How does a small protein grip a surface that mixes opposite charges with exposed aromatic rings? That was the problem posed by this site on a C-type lectin domain-containing protein from Cloeon dipterum.

The target sequence was: MRILLVALFLGIVSADADTNLIVSQLAKKLQCEPNPLNLTTLANGKKYFFSAFEVDWYEARRFCESNKMQLAAPKTVEELALFFEETKKVTSPEASWWVWAMAASAGGRESGEFWWGDGEVLAQNSALWSGGDPNDAKKGKNVCVYVNNQANEKLRDYSCAEIQRFICQLPEYCY

We began with this nanobody: QVQLVESGGGLVQPGRSLRLSCAASGYDFEDYRMAWYRQAPGKQRELVASIKGDGIIGYADSVKGRFTISRDNGKNTVYLQMNSLKPEDTAVYYCNVGSYRYWGQGTQVTVSS

Folding the sequences together gives this model.
Amino acid sequence: MRILLVALFLGIVSADADTNLIVSQLAKKLQCEPNPLNLTTLANGKKYFFSAFEVDWYEARRFCESNKMQLAAPKTVEELALFFEETKKVTSPEASWWVWAMAASAGGRESGEFWWGDGEVLAQNSALWSGGDPNDAKKGKNVCVYVNNQANEKLRDYSCAEIQRFICQLPEYCY
Amino acid sequence: QVQLVESGGGLVQPGRSLRLSCAASGYDFEDYRMAWYRQAPGKQRELVASIKGDGIIGYADSVKGRFTISRDNGKNTVYLQMNSLKPEDTAVYYCNVGSYRYWGQGTQVTVSS
Repeated sequence: MRILLVALFLGIVSADADTNLIVSQLAKKLQCEPNPLNLTTLANGKKYFFSAFEVDWYEARRFCESNKMQLAAPKTVEELALFFEETKKVTSPEASWWVWAMAASAGGRESGEFWWGDGEVLAQNSALWSGGDPNDAKKGKNVCVYVNNQANEKLRDYSCAEIQRFICQLPEYCY
Repeated sequence: QVQLVESGGGLVQPGRSLRLSCAASGYDFEDYRMAWYRQAPGKQRELVASIKGDGIIGYADSVKGRFTISRDNGKNTVYLQMNSLKPEDTAVYYCNVGSYRYWGQGTQVTVSS
């Protein structure tokens, strides 16, 4: 087992709590590399995959997860600005990328509160939203969050069924 | 089945206008980006304009300021108003949904003296 082998290489034969924590943290970082995708490192030091192909939000989430990643969660104005700088390199007149937030419409109700994929609330009055967004509440439909290469460095919402590019990031525990 | 039917093409003189329409059926129209592409003889098909149901619009640089894309979600129809037409705008114009998945049959636009 890799965890036990690392403990043995360090000359540690006991499974005390401090040793297990160190070995567990090393194993997590080792599991994060190499990644099979061609990743882009942005100025924040984080690694991302900016897809050049388009799928719906659910397929995008599944693609990230099957590659040891997650949909990106740009929770700061600074991270959004980095995404905008990178997406502007795409010369298409308009391109959009899914990110890891949505509002689910359970039971056929209009879409409600937005959440990041880790369960943190994305407030309706967040400074991350483009002016007038979120505004795509629809009867019986889920609404998902994206960024765009033409508009501005802000979040926007749209039908989760739309096919768009997407951004994956490595999980936080990989840093 | 998804169907897209373009109309409004024709032969016009330079500087004149045309309005293209695309009637869509067979899917939840407002959930998808609609686009106009065009293809001139011997050239690759190129994106002209796109519009999402939430109002996000994109234009190719060659048509900005002259062409206007719009949509009517109540009529499942997307439009392309083409003003100040030039001979370089001559092409078959295609309506598109779903990022290349579904295409109309195309409508010919010819701009010549």

Every structure and binding outcome here was a prediction, with no experimental measurement behind it. Residues were numbered sequentially along each chain, not by an antibody scheme.

In the starting model, the binder's CDR1 reached the target's Lys138 and Lys141 on one side and its Glu54, Glu94 and Glu162 on the other. CDR2 lay against the target's Tyr158, and CDR3 against its Ile163. Each candidate carried substitutions in the nanobody and was compared with the parent, the best design up to that point.

For binding to the target, the combination of Tyr32 to Val, Asp54 to Asn and Gly98 to Lys was predicted to be highly detrimental. No reliable pose emerged. Tyr32 had rested on the target's Ala161 and Glu162, so losing its ring may have mattered, but the three effects were inseparable.

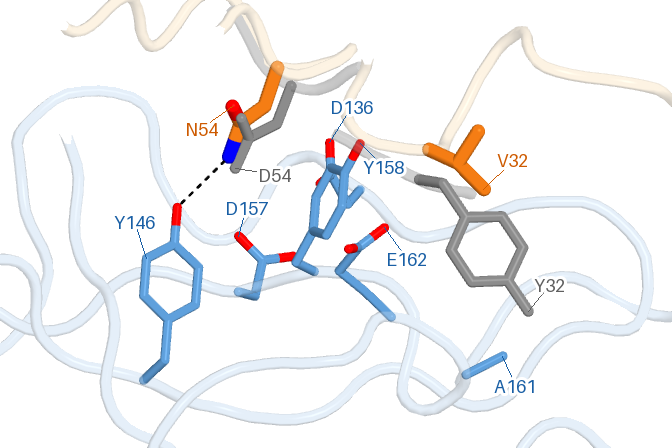
Asp54 to Asn and Tyr32 to Val near target Asp136, Tyr146, Tyr158 and Glu162, with old side chains gray, new ones orange and target residues blue. Dashes in these pictures mark polar contacts in a single prediction; the discussion ignores those that don't recur across predictions.

Our calculations indicated that Tyr32 to Met, Lys52 to Tyr and Asp54 to Leu together strongly disfavored complex formation. The model could not place this candidate convincingly. The parent's Lys52 had hydrogen-bonded to target Ser96 and Gln164, and its Asp54 to target Tyr146, a bond that leucine cannot make.

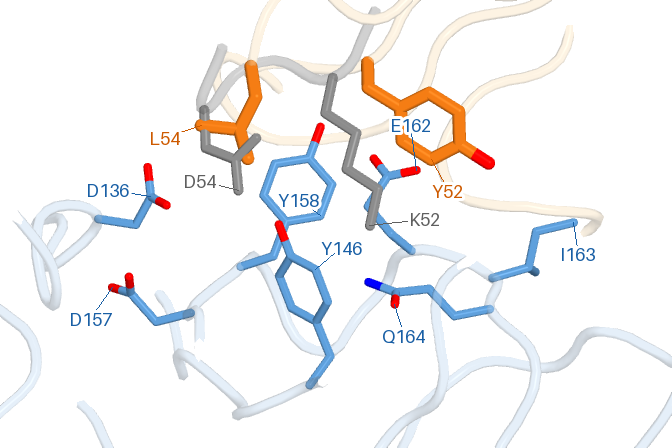
Lys52 to Tyr and Asp54 to Leu, with target Tyr146, Tyr158 and Gln164.

On the next prediction, Lys52 to Gln alone would make binding much weaker. The pose became uncertain. Glutamine can still donate hydrogen bonds, so lysine's charge, or its longer reach past the target's Tyr158, probably mattered.

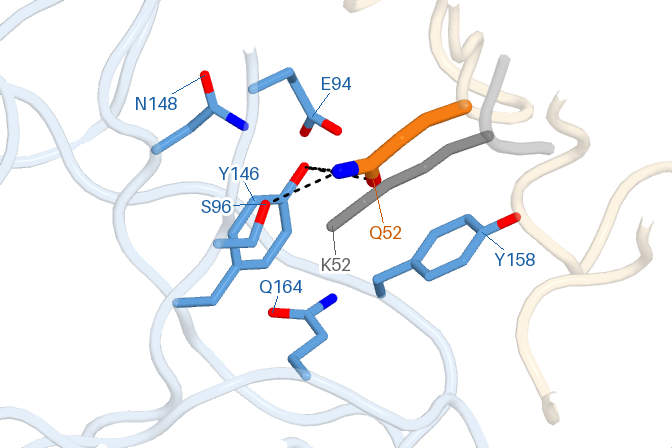
Lys52 to Gln, with target Glu94, Ser96, Tyr158 and Gln164.

For binding, Ser99 to Gly was computed to be beneficial. Serine had hydrogen-bonded to target Glu54 and leaned on Ile163, whereas glycine made a backbone hydrogen bond to Glu162. Binder Arg33 also lost its salt bridge to target Glu94, so the contacts did not readily explain the gain. This candidate became the parent.

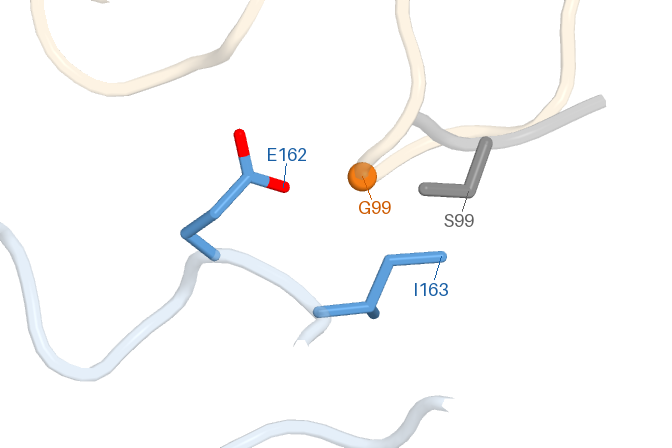
Ser99 to Gly near target Glu162 and Ile163, with the old binder laid onto the new pose.

Our calculations indicated that Asp31 to Ala, Ile57 to Ala and Gly98 to Pro strongly disfavored the complex. No dependable arrangement was found. Positions 57 and 98 had only grazed the target, while Asp31 had paired with its Lys138 and Lys141. That lost charge was one suspect, and proline's backbone constraint another.

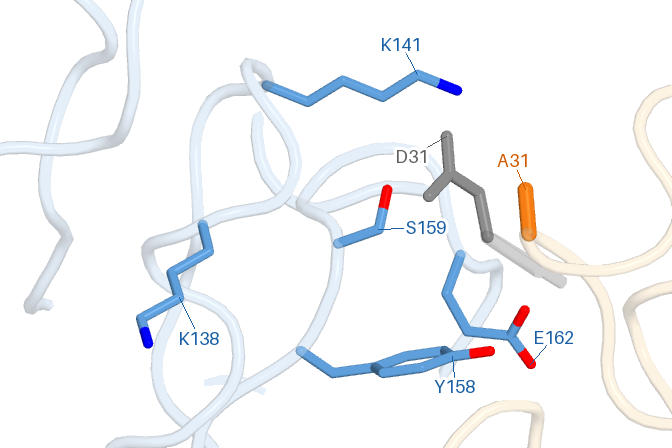
Asp31 to Ala, with target Lys138, Lys141 and Ser159.

Asp31 to Glu, as modelled, would make binding far weaker. Glutamate kept the salt bridge to target Lys138 and added a backbone hydrogen bond to Tyr158, but lost Lys141. The charge was unchanged, suggesting that the shorter side chain positioned it better.

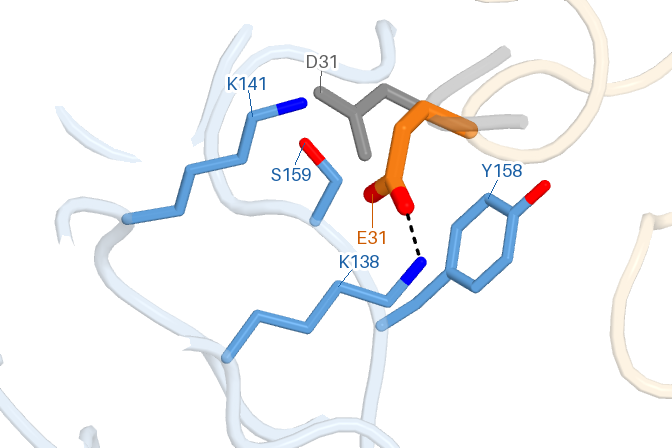
Asp31 to Glu, with target Lys138, Lys141, Tyr158 and Ser159.

The set Ser50 to Asn, Gly58 to Ser and Arg101 to Tyr was predicted to be very detrimental. It gave no trustworthy pose. Arg101 had bonded to the backbone of target Glu54. The other two residues had lain at the edge of contact with target Glu94, perhaps with little room to grow.

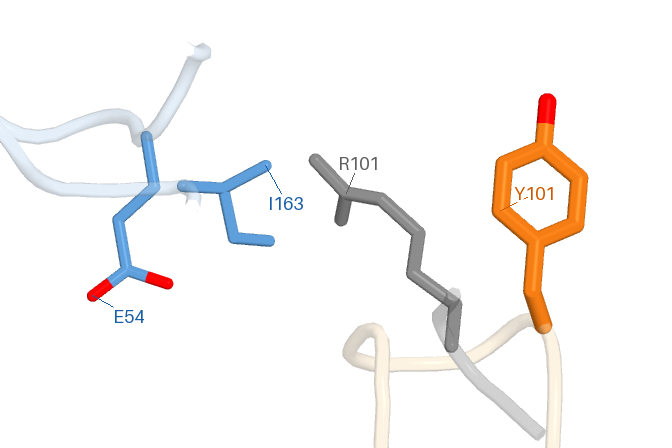
Arg101 to Tyr near target Glu54 and Ile163, with the variant laid onto the parent's pose.

Our calculations indicated that Asp28 to Gly, Tyr32 to Trp and Gly53 to Ser heavily disfavored association. The placement was again unreliable. These substitutions removed a partner for target Lys141 and enlarged two residues whose backbones had bonded to target Tyr158. Any of them could have been responsible.

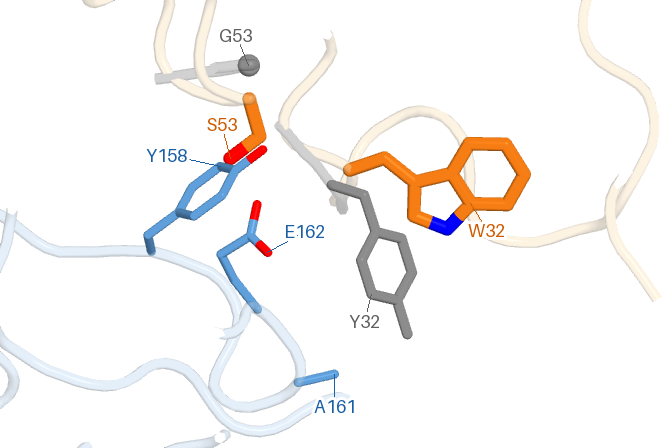
Tyr32 to Trp and Gly53 to Ser near target Tyr158, Ala161 and Glu162, with the variant laid onto the parent's pose.

On its own, Gly53 to Ile would make predicted binding much weaker. No convincing complex formed in the model. A branched side chain may have disturbed the loop shape that let glycine's backbone bond to target Tyr158.

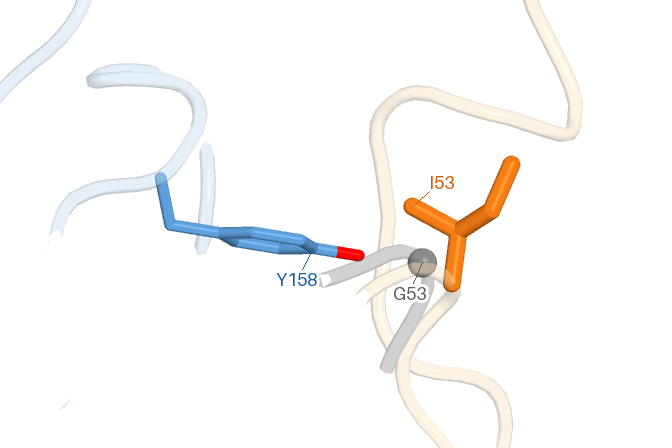
Gly53 to Ile, with target Tyr158.

For binding, Asp54 to Asn, Gly98 to Ala and Arg101 to Tyr were together predicted to be highly beneficial. The binder's Asp54 had sat close to the target's Asp136. Asparagine removed that like-charge pairing, kept the hydrogen bond to Tyr146 and added one to the backbone of Asp157. Ala98 and Tyr101 both rested on target Ile163, and binder Ile57 gained a backbone bond to target Gln150.

Relief of repulsion was a plausible explanation, though no substitution was isolated. Asn54 and Tyr101 had each appeared in a losing candidate, showing how a group can hide a usable substitution. All three were carried forward.

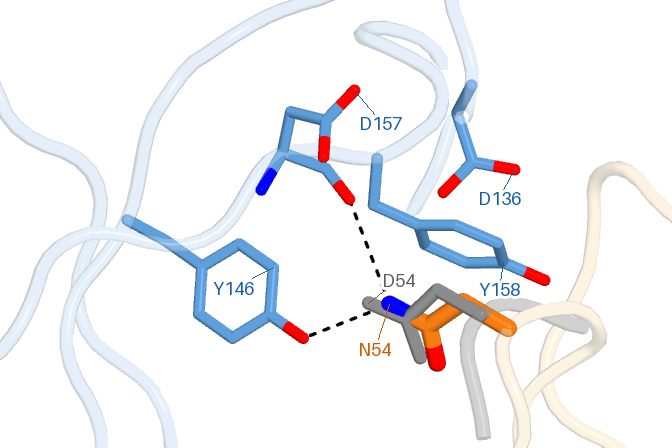
Asp54 to Asn, with target Asp136, Tyr146, Asp157 and Tyr158.

Our calculations indicated that Tyr59 to Val favored complex formation. Both side chains merely brushed the target's Pro93, so the contacts offered no explanation. Val59 joined the parent.

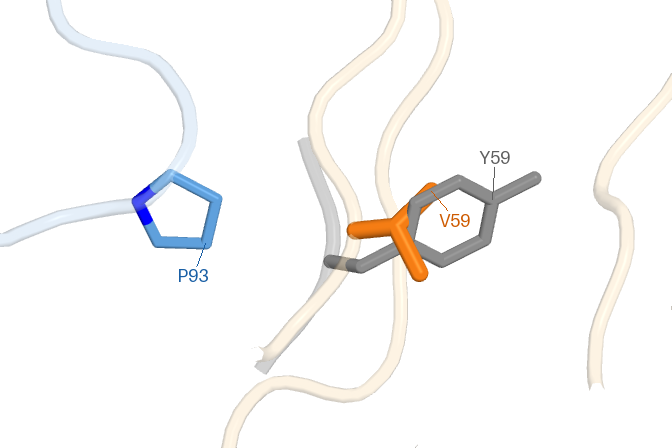
Tyr59 to Val, with target Pro93.

By prediction, Lys52 to Ile would weaken binding greatly. It left no credible pose. Lysine by now formed a salt bridge with target Glu94 as well as its bonds to Ser96 and Gln164, and a hydrocarbon could supply none of these.

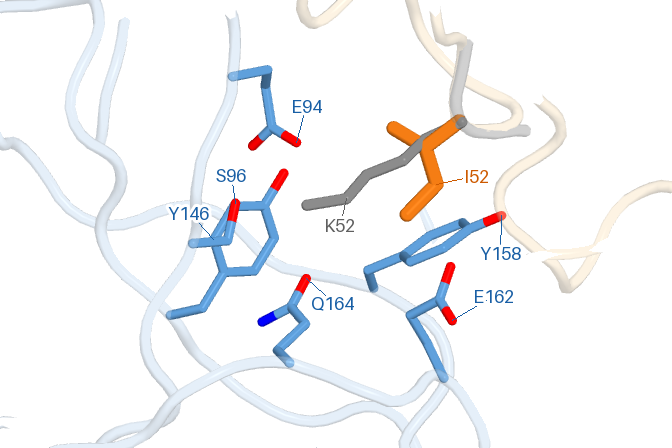
Lys52 to Ile near target Glu94, Ser96, Tyr158 and Gln164, with the variant laid onto the parent's pose.

Arg33 to Leu was computed to be severely detrimental to binding. The model did not settle on a pose. Arginine had formed a salt bridge with target Glu54 and a backbone bond to Glu162, and these acidic surroundings probably called for a positive charge.

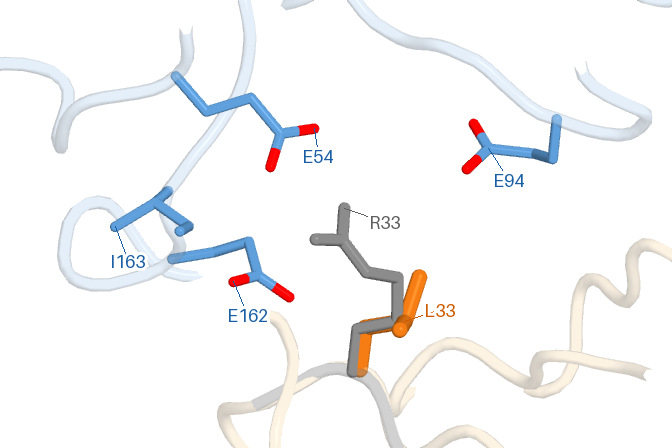
Arg33 to Leu near target Glu54, Glu94 and Glu162, with the variant laid onto the parent's pose.

Our calculations indicated that Glu30 to Tyr, Arg33 to Lys and Gly99 to Arg jointly favored the complex. Glu30 had paired with target Lys138 but also sat near the like-charged Asp136. Tyrosine hydrogen-bonded to Asp136 and lay against it, Lys138 and Tyr158, a neutral ring plausibly suiting this mixed patch.

Lys33 paired with target Glu94 in place of Glu54, and Arg99 bonded to the backbone of target Ala161, although binder Asp31 lost its bridge to Lys138. The credit could not be divided, and all three entered the parent.

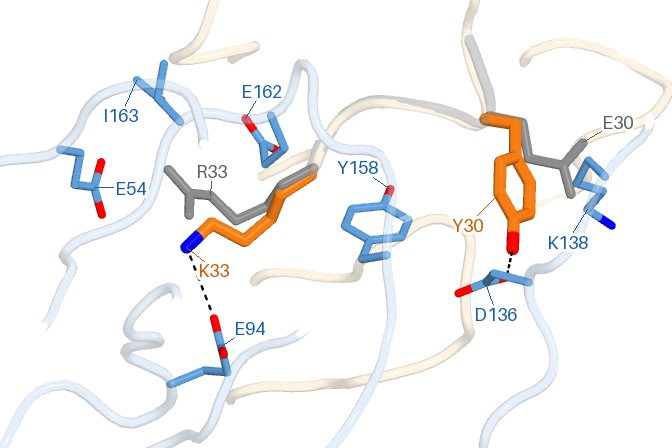
Arg33 to Lys and Glu30 to Tyr, with target Glu54, Glu94, Asp136, Lys138 and Tyr158.

On the next prediction, Tyr32 to Ile, Val59 to Tyr and Ala98 to Lys would make binding much weaker. Lys98 gained a salt bridge to target Glu54, but Ile32 lost the backbone bond to Tyr158 and the packing against Ala161 and Glu162. That loss, along with undoing the favorable Val59, may have outweighed the new ion pair.

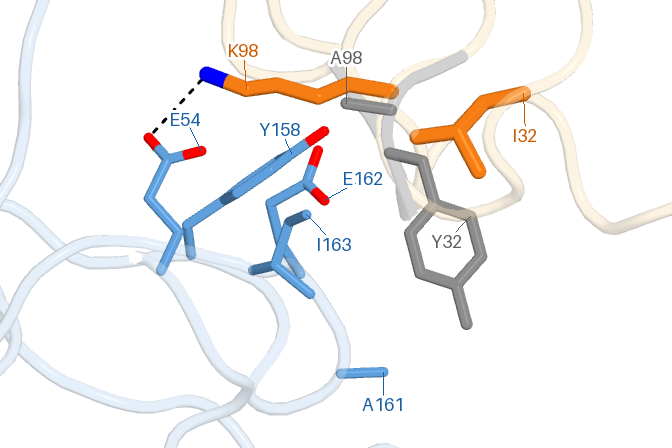
Tyr32 to Ile and Ala98 to Lys, with target Glu54, Tyr158, Ala161 and Glu162.

For binding, Lys33 to Arg, Lys52 to Arg and Arg99 to Ser were predicted to be detrimental. Arg52 paired with target Glu94 and Glu162 but gave up Ser96, while Arg33 lacked the bridge to Glu94. Ser99 traded the target's Ala161 backbone for Glu54. The pose survived, perhaps because both interface lysines had been replaced by cations.

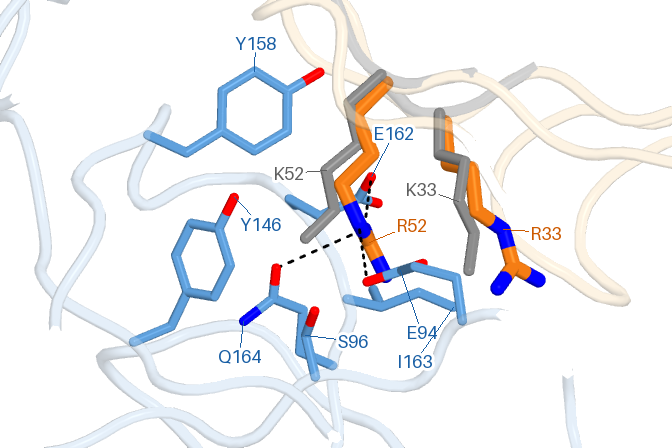
Lys52 to Arg and Lys33 to Arg, with target Glu94, Ser96, Glu162 and Gln164.

Our calculations indicated that Tyr30 to Phe, Ser50 to Leu and Gly53 to Trp strongly disfavored complex formation. Trp53 kept its backbone bond and covered target Asp136, Lys138 and Tyr158, while Phe30, lacking the hydroxyl, largely withdrew from that patch. Leu50 pressed against target Glu94, which lost its bridge to binder Lys33 as the lysine turned to Glu54. The added bulk seemed to displace better-matched contacts.

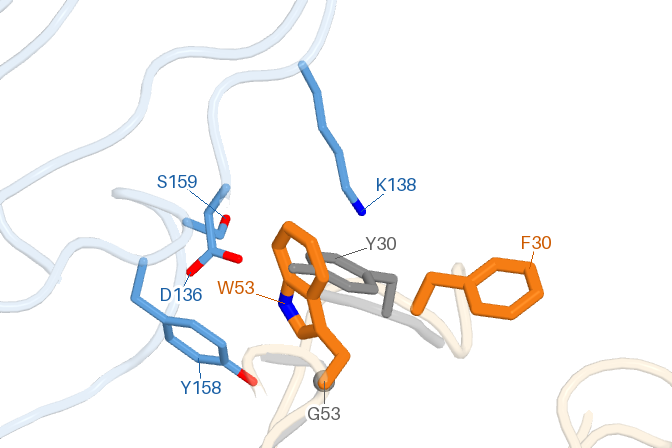
Gly53 to Trp and Tyr30 to Phe, with target Asp136, Lys138 and Tyr158.

As modelled, Lys33 to Phe, Lys52 to Leu and Arg99 to Lys would make binding far weaker. No reliable pose remained. Both cations paired with target Glu94 had become hydrophobic, echoing the single substitutions at those positions, so little could be inferred about Lys99.

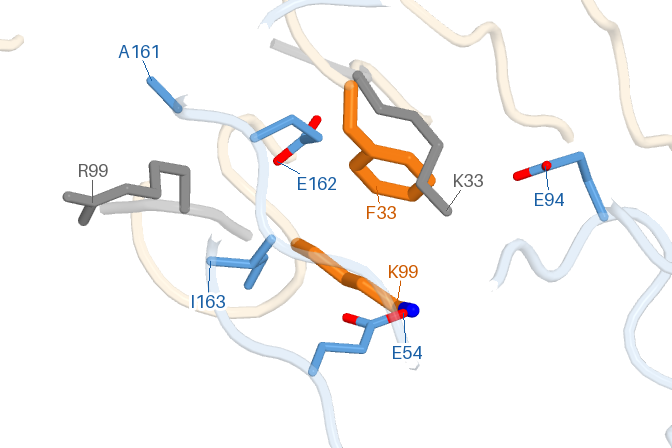
Arg99 to Lys and Lys33 to Phe near target Glu94, Ala161 and Glu162, with the variant laid onto the parent's pose.

The best design overall therefore carried Tyr30, Lys33, Asn54, Val59, Ala98, Arg99 and Tyr101. Its predicted binding was far better than that of the start, and its interface was modelled with confidence.

Its sequence was: QVQLVESGGGLVQPGRSLRLSCAASGYDFYDYKMAWYRQAPGKQRELVASIKGNGIIGVADSVKGRFTISRDNGKNTVYLQMNSLKPEDTAVYYCNVARYYYWGQGTQVTVSS

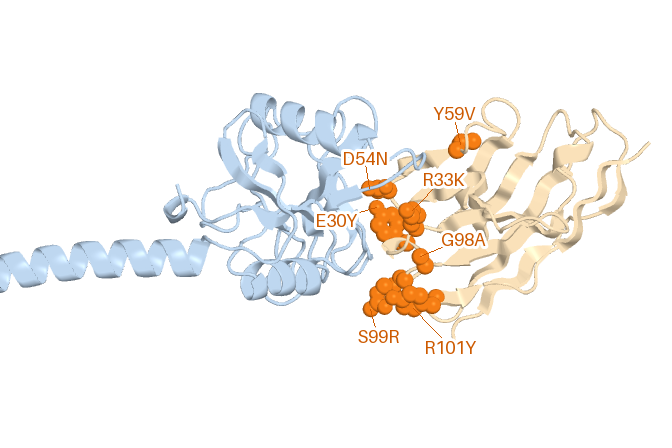
The final complex, with the target pale blue, the binder pale orange and side chains that differ from the start as orange spheres.

So what did this target want? The predictions favored positive charges at binder positions 33 and 52, especially a lysine at 52 reaching target Glu94, Ser96 and Gln164. They favored a short acid at 31, which shared target Lys141 with binder Asp28. Around target Tyr158, the preferred arrangement had the backbones of binder Tyr30, Tyr32 and Gly53 making hydrogen bonds, with Tyr32 also covering target Ala161 and Glu162.

Near target Asp136, they favored neutral hydrogen-bonding side chains, Tyr30 and Asn54, though that evidence came from combined substitutions. The same caution applied to Ala98, Arg99 and Tyr101 in CDR3, while Val59 helped alone for no visible reason. The things to avoid were uncharged residues at 33 or 52, a longer acid at 31, a branched side chain at 53, and probably both loss of Tyr32 and negative charge beside the target's Asp136.